A binder for this site on protein-L-isoaspartate O-methyltransferase from Brucella anthropi faced a mixed chemical problem: covering aromatic rings, prolines and methionines while accommodating the charges and exposed backbone among them. All structures and binding outcomes described here were computed, not measured.

Target sequence: MRNFEKARVQMVEQLVHRGIHDTRVLEAMGTLAREKFIDEGFIEFAYDDTPLPIKNGQTISQPYMTAFMIASAHLGGGEHVLEIGTGSGYAAAIIAQIAGQIFTVERYSTLAEAAQQRFEDLGCDNIHVRTGDGSNGWPEEAPFDAIIVAAGAPEIPSPLKEQLKPGGRLIIPVGSMAGTQRLLCITRKSTEEFDEEDLGGVMFVPLVGNKAWPDMN

Starting binder: MKKAFELNKQLSREMLEKIFIKALESGSFEDFINAIPILNPEDPDELKEEFRKEYKEYKKKKK

Predicted structure:
Amino acid sequence: MRNFEKARVQMVEQLVHRGIHDTRVLEAMGTLAREKFIDEGFIEFAYDDTPLPIKNGQTISQPYMTAFMIASAHLGGGEHVLEIGTGSGYAAAIIAQIAGQIFTVERYSTLAEAAQQRFEDLGCDNIHVRTGDGSNGWPEEAPFDAIIVAAGAPEIPSPLKEQLKPGGRLIIPVGSMAGTQRLLCITRKSTEEFDEEDLGGVMFVPLVGNKAWPDMN
Amino acid sequence: MKKAFELNKQLSREMLEKIFIKALESGSFEDFINAIPILNPEDPDELKEEFRKEYKEYKKKKK
């Protein structure tokens, strides 16, 4: 029987030291067992501040990046949230402890099915998973208070901007796969007005889809 | 204005090797190799080639 509670506390302390002050995010990350989202072979690294491999050429993001992106959405509780790139399901599970509903899209059915099983095991009933092209968003459930994209696109997909509520935020890495991507926060000010803030340099797996990178396979 | 930086752009070689060893032990080498551009974005193709060579040597010793 392995106990990760001490490591999880230390992870949260490190997040605070690095400037994460969103108490909802910190509380969620201090409660959720990150090791349940890590492939068995890598479980000893679960609380190191590093990305780790998962299936299909994807990664689980480092804890700091997960915390930073969710905090950048400024969730107050009860929100209608879209995530693009379910991955392991860790970020969706964190968001689910804060938001009212979270909708998450995953390109790979194997990852989506594994994440769905983890959500069921956790007893989460406010997380909705779809296998599909995340660059199109989830129009049937739009509009969203926040959209968080865990993959880098060549430019901002127009469907994601259009699916924001007024006042909503889109958090998305944008740039080429050969260079540094920029993490952007797009705030919808009104029906036709958007503000853009550059949050800094990042590197995420490519967002593959009709409104992003083409499928090279 | 907030500036985020990419602290995770480049893991130490020591950490990469620890993750590589666990990938070998769990039969997950391809997952590891595909993650290299995220684990160390500076020279991912060079690192991939190095770890593929190490993997081939590992497989020879397992025969």
């Amino acid at each position: 029987m392995r106990n990760f509670e001490k490591a999880r506390v230390q992870m949260v302390e490190q997040l605070v030291h690095r400037g994460i002050h969103d108490t909802r995010v910190l509380e969620a990350m201090g409660t959720l067992a990150r090791e349940k989202f890590i492939d068995e072979g890598f479980i000893e690294f679960a609380y190191d501040d590093t990305p780790l491999p998962i299936k299909n050429g994807q990664t689980i993001s480092q804890p700091y990046m997960t915390a930073f992106m969710i905090a950048s959405a400024h969730l107050g509780g009860g929100e209608h949230v879209l995530e693009i790139g379910t991955g392991s399901g860790y970020a969706a599970a964190i968001i689910a402890q804060i938001a009212g509903q979270i909708f998450t899209v995953e390109r790979y059915s194997t990852l989506a099915e594994a994440a769905q099983q983890r959500f069921e095991d956790l007893g989460c009933d406010n997380i909705h998973v779809r296998t599909g092209d995340g660059s199109n968003g989830w129009p049937e459930e739009a509009p969203f208070d926040a959209i968080i994209v865990a993959a880098g696109a060549p430019e901002i997909p127009s469907p994601l901007k259009e699916q924001l509520k007024p006042g909503g935020r889109l958090i998305i890495p944008v740039g080429s796969m050969a260079g540094t991507q920029r993490l952007l926060c797009i705030t919808r000010k009104s029906t036709e007005e958007f503000d853009e803030e550059d949050l800094g340099g990042v590197m995420f797996v490519p967002l593959v889809g009709n409104k992003a990178w083409p499928d090279m396979n | 204005m907030k500036k985020a930086f990419e602290l995770n752009k480049q893991l130490s070689r020591e950490m990469l090797e620890k993750i590589f060893i666990k990938a070998l032990e769990s039969g997950s080498f391809e997952d590891f190799i595909n993650a290299i551009p995220i684990l160390n974005p500076e020279d991912p193709d060079e690192l991939k080639e190095e770890f593929r060579k190490e993997y081939k040597e590992y497989k020879k010793k397992k025969k």

Initially, the binder's first helix lay against target Phe42 and Phe45, while its second crossed target Pro51 and Pro53 and reached Met203 through Val205. An N-terminal loop preceded both. Each mutant was made from the current lead, the best design so far, and its substitutions were carried forward only if it improved on that lead.

## Mutant 1

Think of p.Lys3Trp/p.Glu6Asp/p.Ala35Gly as a predicted downgrade to binding. In the binder's loop, Trp3 found no steady partner, while Asp6 gained a salt bridge to target Arg182 and hydrogen bonds to Gly201. In the second helix, Gly35 lost alanine's contact with target Pro53. That loss, with glycine's weak helix propensity, may have outweighed the gains.

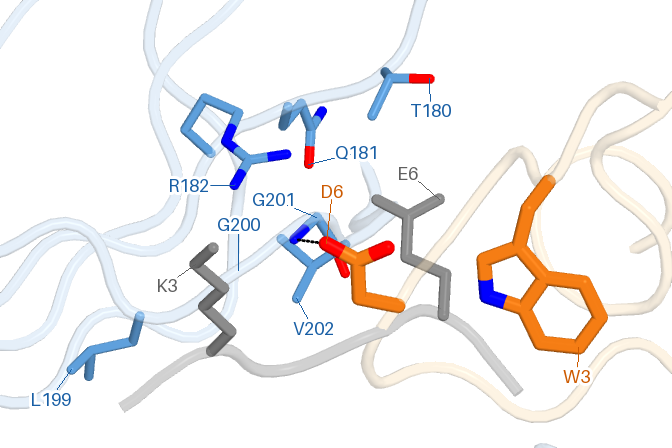
Substitutions p.Lys3Trp/p.Glu6Asp near target Arg182 and Gly201, with old side chains gray, new ones orange and target residues blue. The close-ups each come from a single predicted structure, whose polar contacts are dashed; the text counts only contacts that most of the models share.

## Mutant 2

With p.Lys3Ile/p.Ala4Asp/p.Lys22Leu in place, the binder was predicted to fall far below the current lead. Its loop gained contacts: Ile3 with target Phe68, Leu183 and Leu199, and Asp4 with target Arg18 and Tyr64. However, first-helix Leu22 kept only target Phe42, giving up Phe45 and a salt bridge to Glu44, possibly the costlier change.

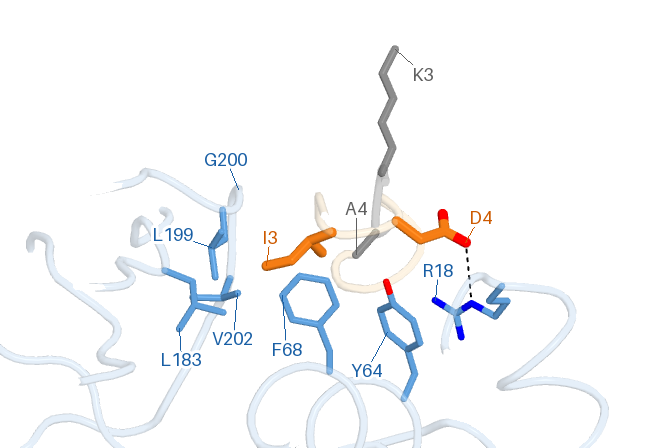
Substitutions p.Lys3Ile/p.Ala4Asp near target Arg18, Tyr64 and Phe68, with the old binder overlaid on the new pose.

## Mutant 3

For p.Asn8Tyr/p.Phe32Leu/p.Ile38Lys, the computed call was far worse. The mutant could not be placed reliably. Binder Asn8 and Phe32 had only grazed the target, but Ile38 had nestled among target Pro51, Thr59, Met203, Phe204 and Val205. A charge probably suited that largely nonpolar patch poorly.

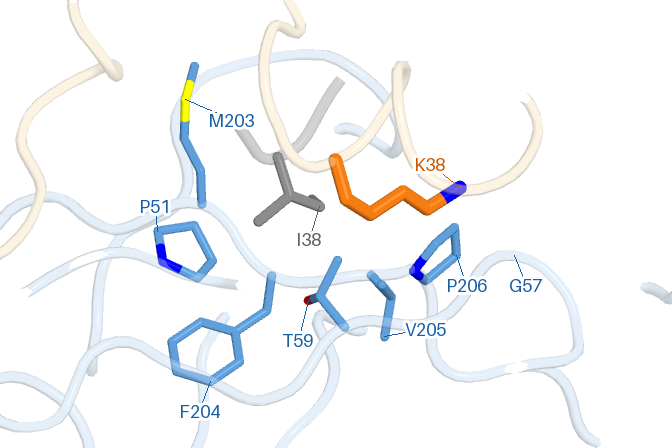
Substitution p.Ile38Lys beside target Pro51, Thr59 and Phe204.

## Mutant 4

The substitutions p.Lys22Glu/p.Asp31Gln amounted to a large predicted downgrade. Binder Gln31 hydrogen-bonded to target Asp39 and the Pro53 backbone but lost the salt bridge to Lys55. Binder Glu22 put an acid where lysine had paired with target Glu44. The new hydrogen bonds apparently could not replace those charge pairs.

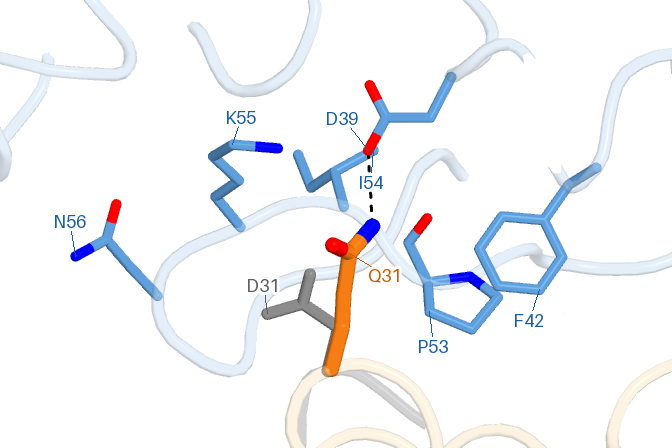
Substitution p.Asp31Gln beside target Asp39, Pro53 and Lys55.

## Mutant 5

Carrying p.Ala4His/p.Asp31Tyr/p.Ile38Asp, the binder was expected to underperform the current lead. His4 merely brushed target Arg182, and Tyr31 lay against target Lys55 without a salt bridge. Binder Asp38 hydrogen-bonded to target Thr59 but lost Pro51, Met203 and Phe204, again suggesting that this patch preferred hydrocarbon.

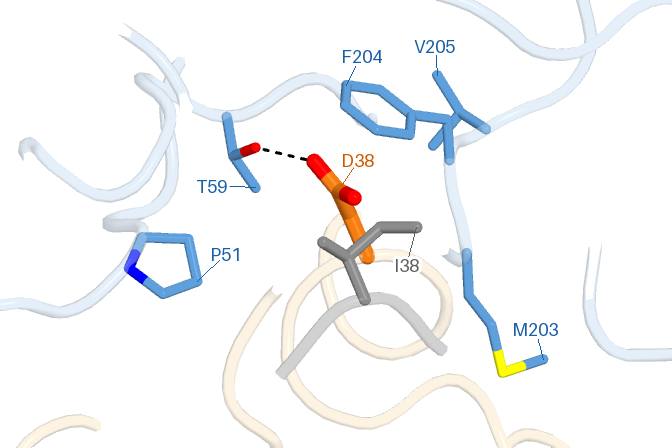
Substitution p.Ile38Asp among target Pro51, Thr59 and Val205.

## Mutant 6

The predicted verdict on p.Leu11Trp/p.Lys18Ser/p.Leu39Phe was far worse. No dependable pose emerged. The original binder residues had touched target Thr50, Phe45 and Pro51, respectively. Larger rings may have crowded the interface, or short serine may have uncovered target Phe45.

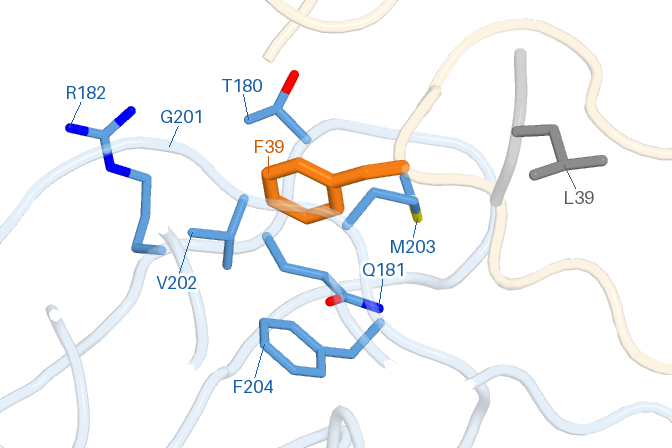
Substitution p.Leu39Phe overlaid on the earlier pose, with target Arg182, Met203 and Phe204 drawn.

## Mutant 7

Think of p.Lys3Ile/p.Lys22Leu as a large downgrade in modelled binding. This was mutant 2 without its Asp4, and it had no trustworthy placement. Removing the positive partner of target Glu44 remained a plausible cause, although neither substitution was tested alone.

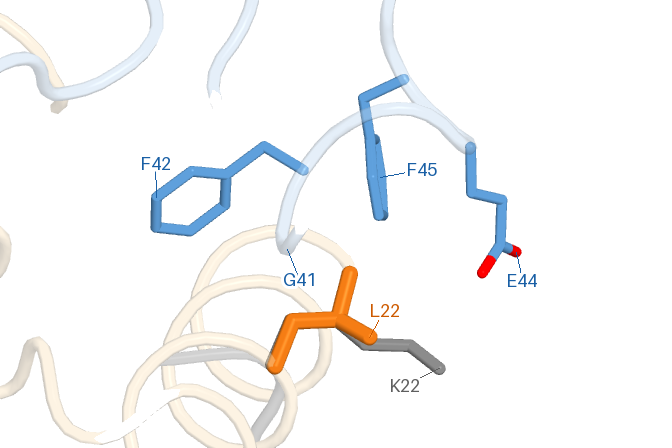
Substitution p.Lys22Leu beside target Phe42, Glu44 and Phe45.

## Mutant 8

With p.Ala4Val/p.Ala35Gly in place, predicted binding fell below the current lead's. Binder Val4 gained contact with target Thr180, while Gly35 again let go of target Pro53. The parallel with mutant 1 suggested that alanine's methyl group mattered against the proline ring.

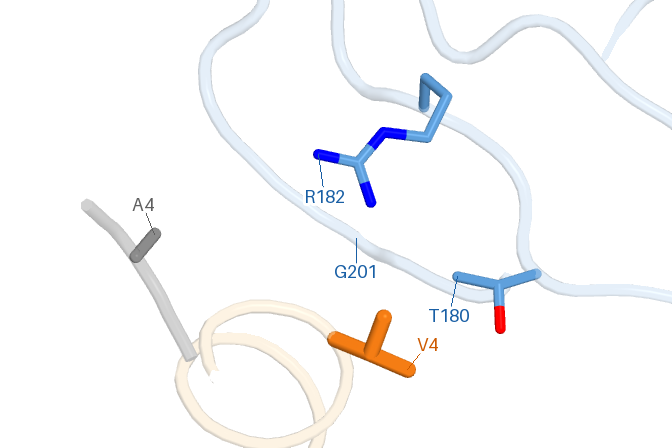
Substitution p.Ala4Val near target Thr180 and Arg182, with the old binder overlaid on the new pose.

## Mutant 9

For p.Met1His/p.Leu7Val/p.Asn8Thr, the computed call was no real difference. In the binder's loop, His1 had no steady contact, and Val7, like the leucine before it, only skimmed the target. Thr8 added a hydrogen bond to the backbone of target Met203 without evident benefit.

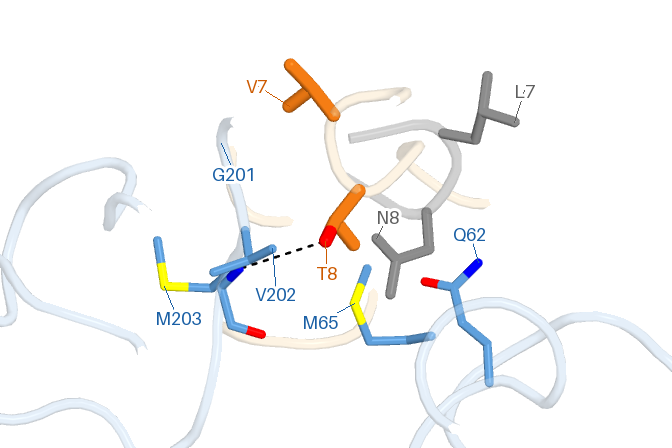
Substitutions p.Leu7Val/p.Asn8Thr near target Gly201 and Met203, with the old binder overlaid on the new pose.

## Mutant 10

The pair p.Glu6Lys/p.Ala35Asp was a steep predicted downgrade. The complex could not be modelled confidently. Binder Lys6 reversed a charge beside target Gly201, and Asp35 introduced one where a methyl had met target Pro53. Burying a carboxylate is costly, but either change could have been responsible.

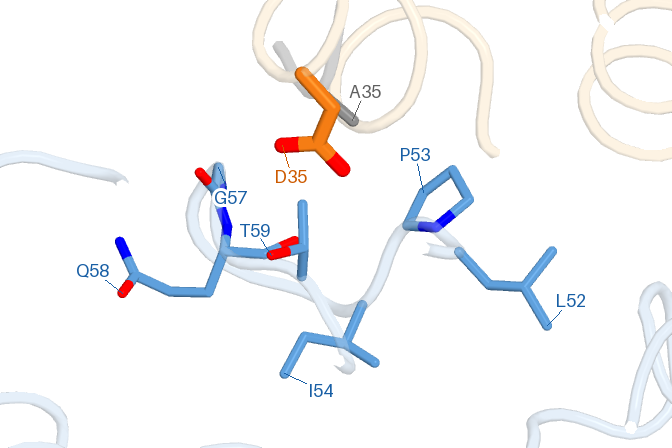
Substitution p.Ala35Asp beside target Pro53 and Thr59.

## Mutant 11

With p.Leu7Tyr/p.Met15Lys/p.Phe32His, the binder was predicted to trail the current lead badly. Its placement was uncertain. Binder Leu7 and Phe32 had made only glancing contacts, whereas Met15 had rested on target Phe45. Lysine may have covered that ring less well than nonpolar methionine.

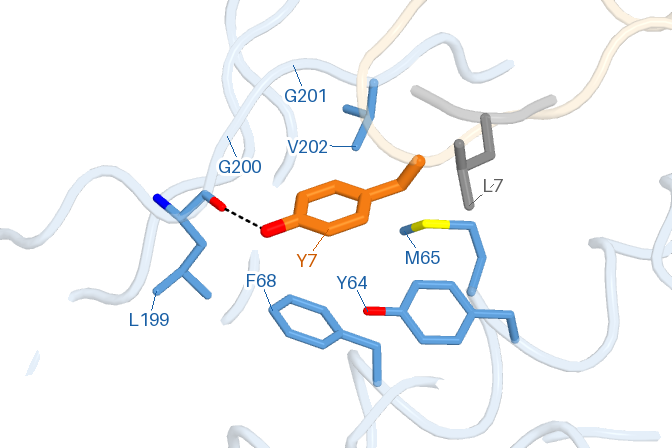
Substitution p.Leu7Tyr near target Tyr64, Met65 and Phe68.

## Mutant 12

The predicted verdict on p.Asn34Val/p.Leu39Ile was essentially no change. In the binder's second helix, Val34 preserved the contact with target Gly57, and Ile39 that with target Pro51. Both positions seemed to tolerate branched hydrocarbon side chains.

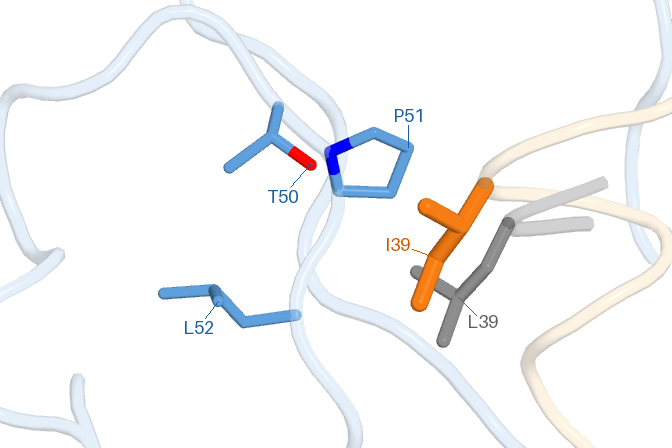
Substitution p.Leu39Ile beside target Thr50, Pro51 and Leu52.

## Mutant 13

Think of p.Glu6Asp/p.Ile38Leu/p.Leu39Arg as a large computed downgrade. No reliable pose was found. Binder Arg39 brought charge to a position that had covered target Pro51, and Leu38 altered the branching next door. Either could have disturbed the nonpolar fit, and Asp6's contribution was unresolved.

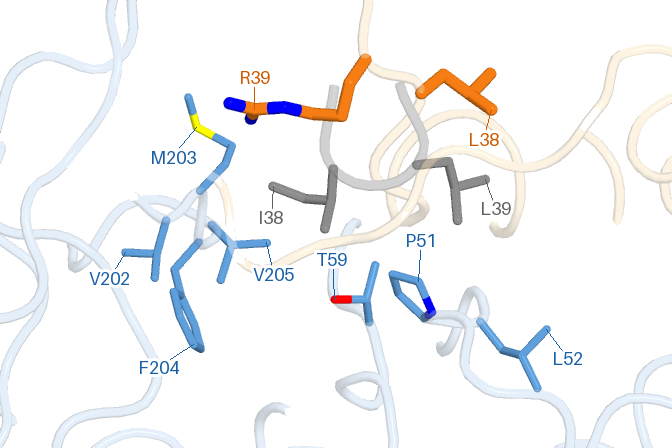
Substitutions p.Ile38Leu/p.Leu39Arg overlaid on the earlier pose, near target Pro51 and Phe204.

## Mutant 14

With p.Asn8Gln/p.Lys9Pro/p.Ser28Gln in place, the binder was predicted to outbind the current lead, and it replaced the starting design. Where binder Asn8 had only brushed target Gln62, the longer Gln8 reached target Met65 and hydrogen-bonded to the Met203 backbone. Binder Gln28 retained target Phe42 and added a hydrogen bond to Asp39. Binder Pro9 made little contact but may have stiffened the loop. All three were carried forward, with no way to apportion the credit.

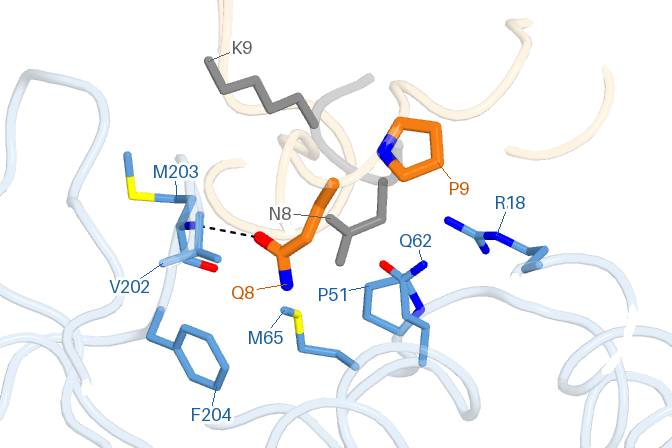
Substitutions p.Asn8Gln/p.Lys9Pro near target Gln62, Met65 and Met203.

## Mutant 15

For p.Lys18Arg/p.Lys22Ala, the computed call was better, and both substitutions joined the current lead. Binder Arg18 stayed against target Phe45 and took over the salt bridge to Glu44, while binder Ala22 touched both target Phe42 and Phe45. Lysine at position 22 was therefore replaceable. The earlier replacements may have suffered because nothing else supplied its charge.

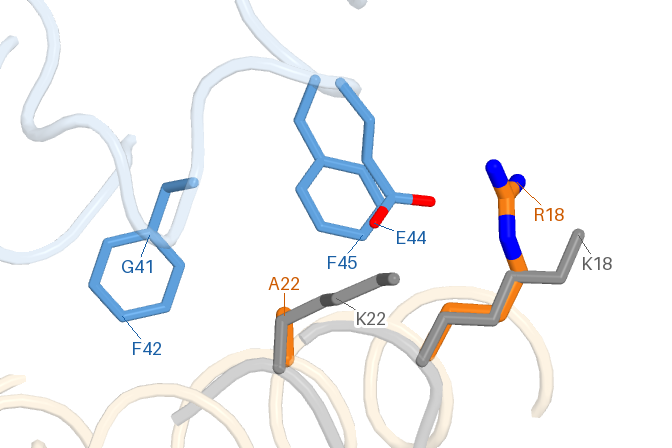
Substitutions p.Lys18Arg/p.Lys22Ala beside target Phe42, Glu44 and Phe45.

## Mutant 16

The pair p.Leu7Asn/p.Asp31Glu was a predicted downgrade. In the current lead, binder Leu7 had settled among target Met65, Phe68, Leu183 and Val202, with a backbone hydrogen bond to Gly201. Polar Asn7 kept none of this, and neighboring loop contacts also disappeared. Since binder Glu31 retained the salt bridge to target Lys55, the loop was the likelier cause.

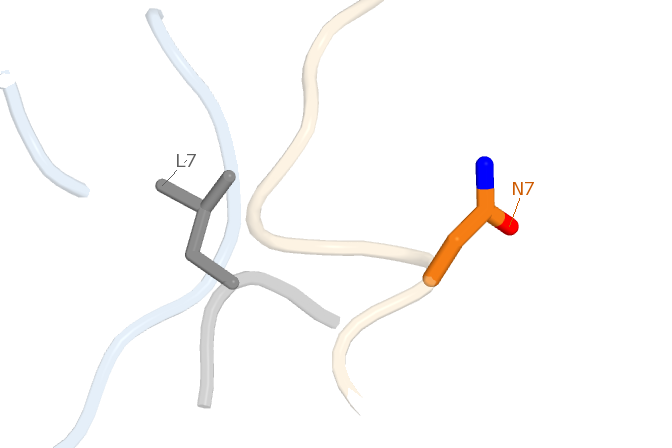
Substitution p.Leu7Asn, with the old binder overlaid on the new pose and no target residue close enough to draw.

## Mutant 17

With p.Asp31Glu/p.Ile38Val/p.Leu39Ile, the binder was expected to roughly match the current lead. Ile39 kept target Pro51, and Val38 held target Pro51, Thr59 and Val205 but lost Met203 and Phe204. Binder Glu31 did not pair with target Lys55 this time. The contacts did not explain why these losses cost so little.

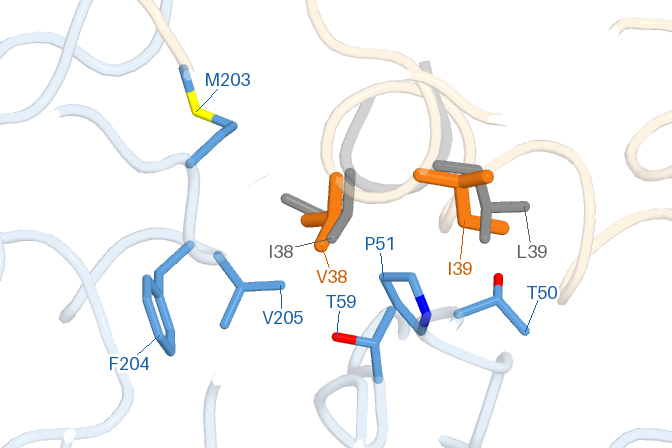
Substitutions p.Ile38Val/p.Leu39Ile near target Pro51, Thr59 and Val205.

## The resulting design

The best design was mutant 15, which carried p.Asn8Gln/p.Lys9Pro/p.Lys18Arg/p.Lys22Ala/p.Ser28Gln. It had a confidently modelled interface and was predicted to bind far better than the start.

Final binder: MKKAFELQPQLSREMLERIFIAALESGQFEDFINAIPILNPEDPDELKEEFRKEYKEYKKKKK

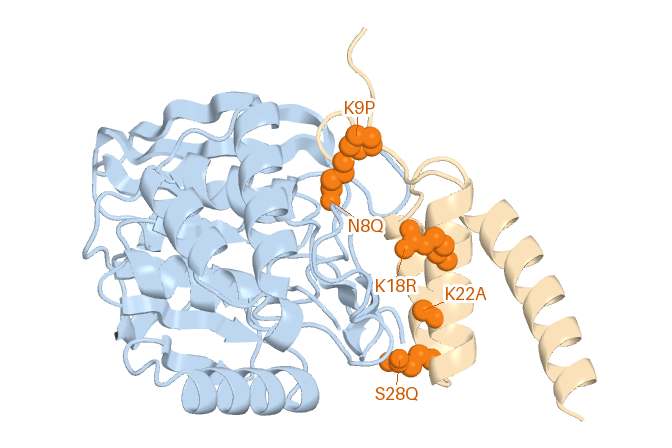
The final complex, with the target pale blue, the binder pale orange and side chains differing from the start as orange spheres.

## What the predictions favored

The predictions favored nonpolar contacts bordered by matched polar groups. In the binder's loop, that meant Leu7 against target Met65, Phe68 and Leu183, followed by hydrogen-bonding Gln8 and by Pro9. In the first helix, Met15, Ile19, Ala22 and Ala23 together covered target Phe42 and Phe45, while a positive side chain, finally binder Arg18, paired with target Glu44.

In the second helix, the favored arrangement placed small Ala35 on target Pro53 and aliphatic residues around target Pro51: isoleucine or valine at binder position 38, and leucine or isoleucine at 39. Binder Gln28 and Asp31 supplied polar partners for target Asp39 and Lys55.

Designs fared worse when they left target Glu44 unpaired, put charge at binder positions 15, 35, 38 or 39, or carried glycine at 35 or asparagine at 7. Because these substitutions always came with others, each warning remained an inference. Extra loop contacts did not rescue predicted binding in mutants that gave up target Glu44 or Pro53.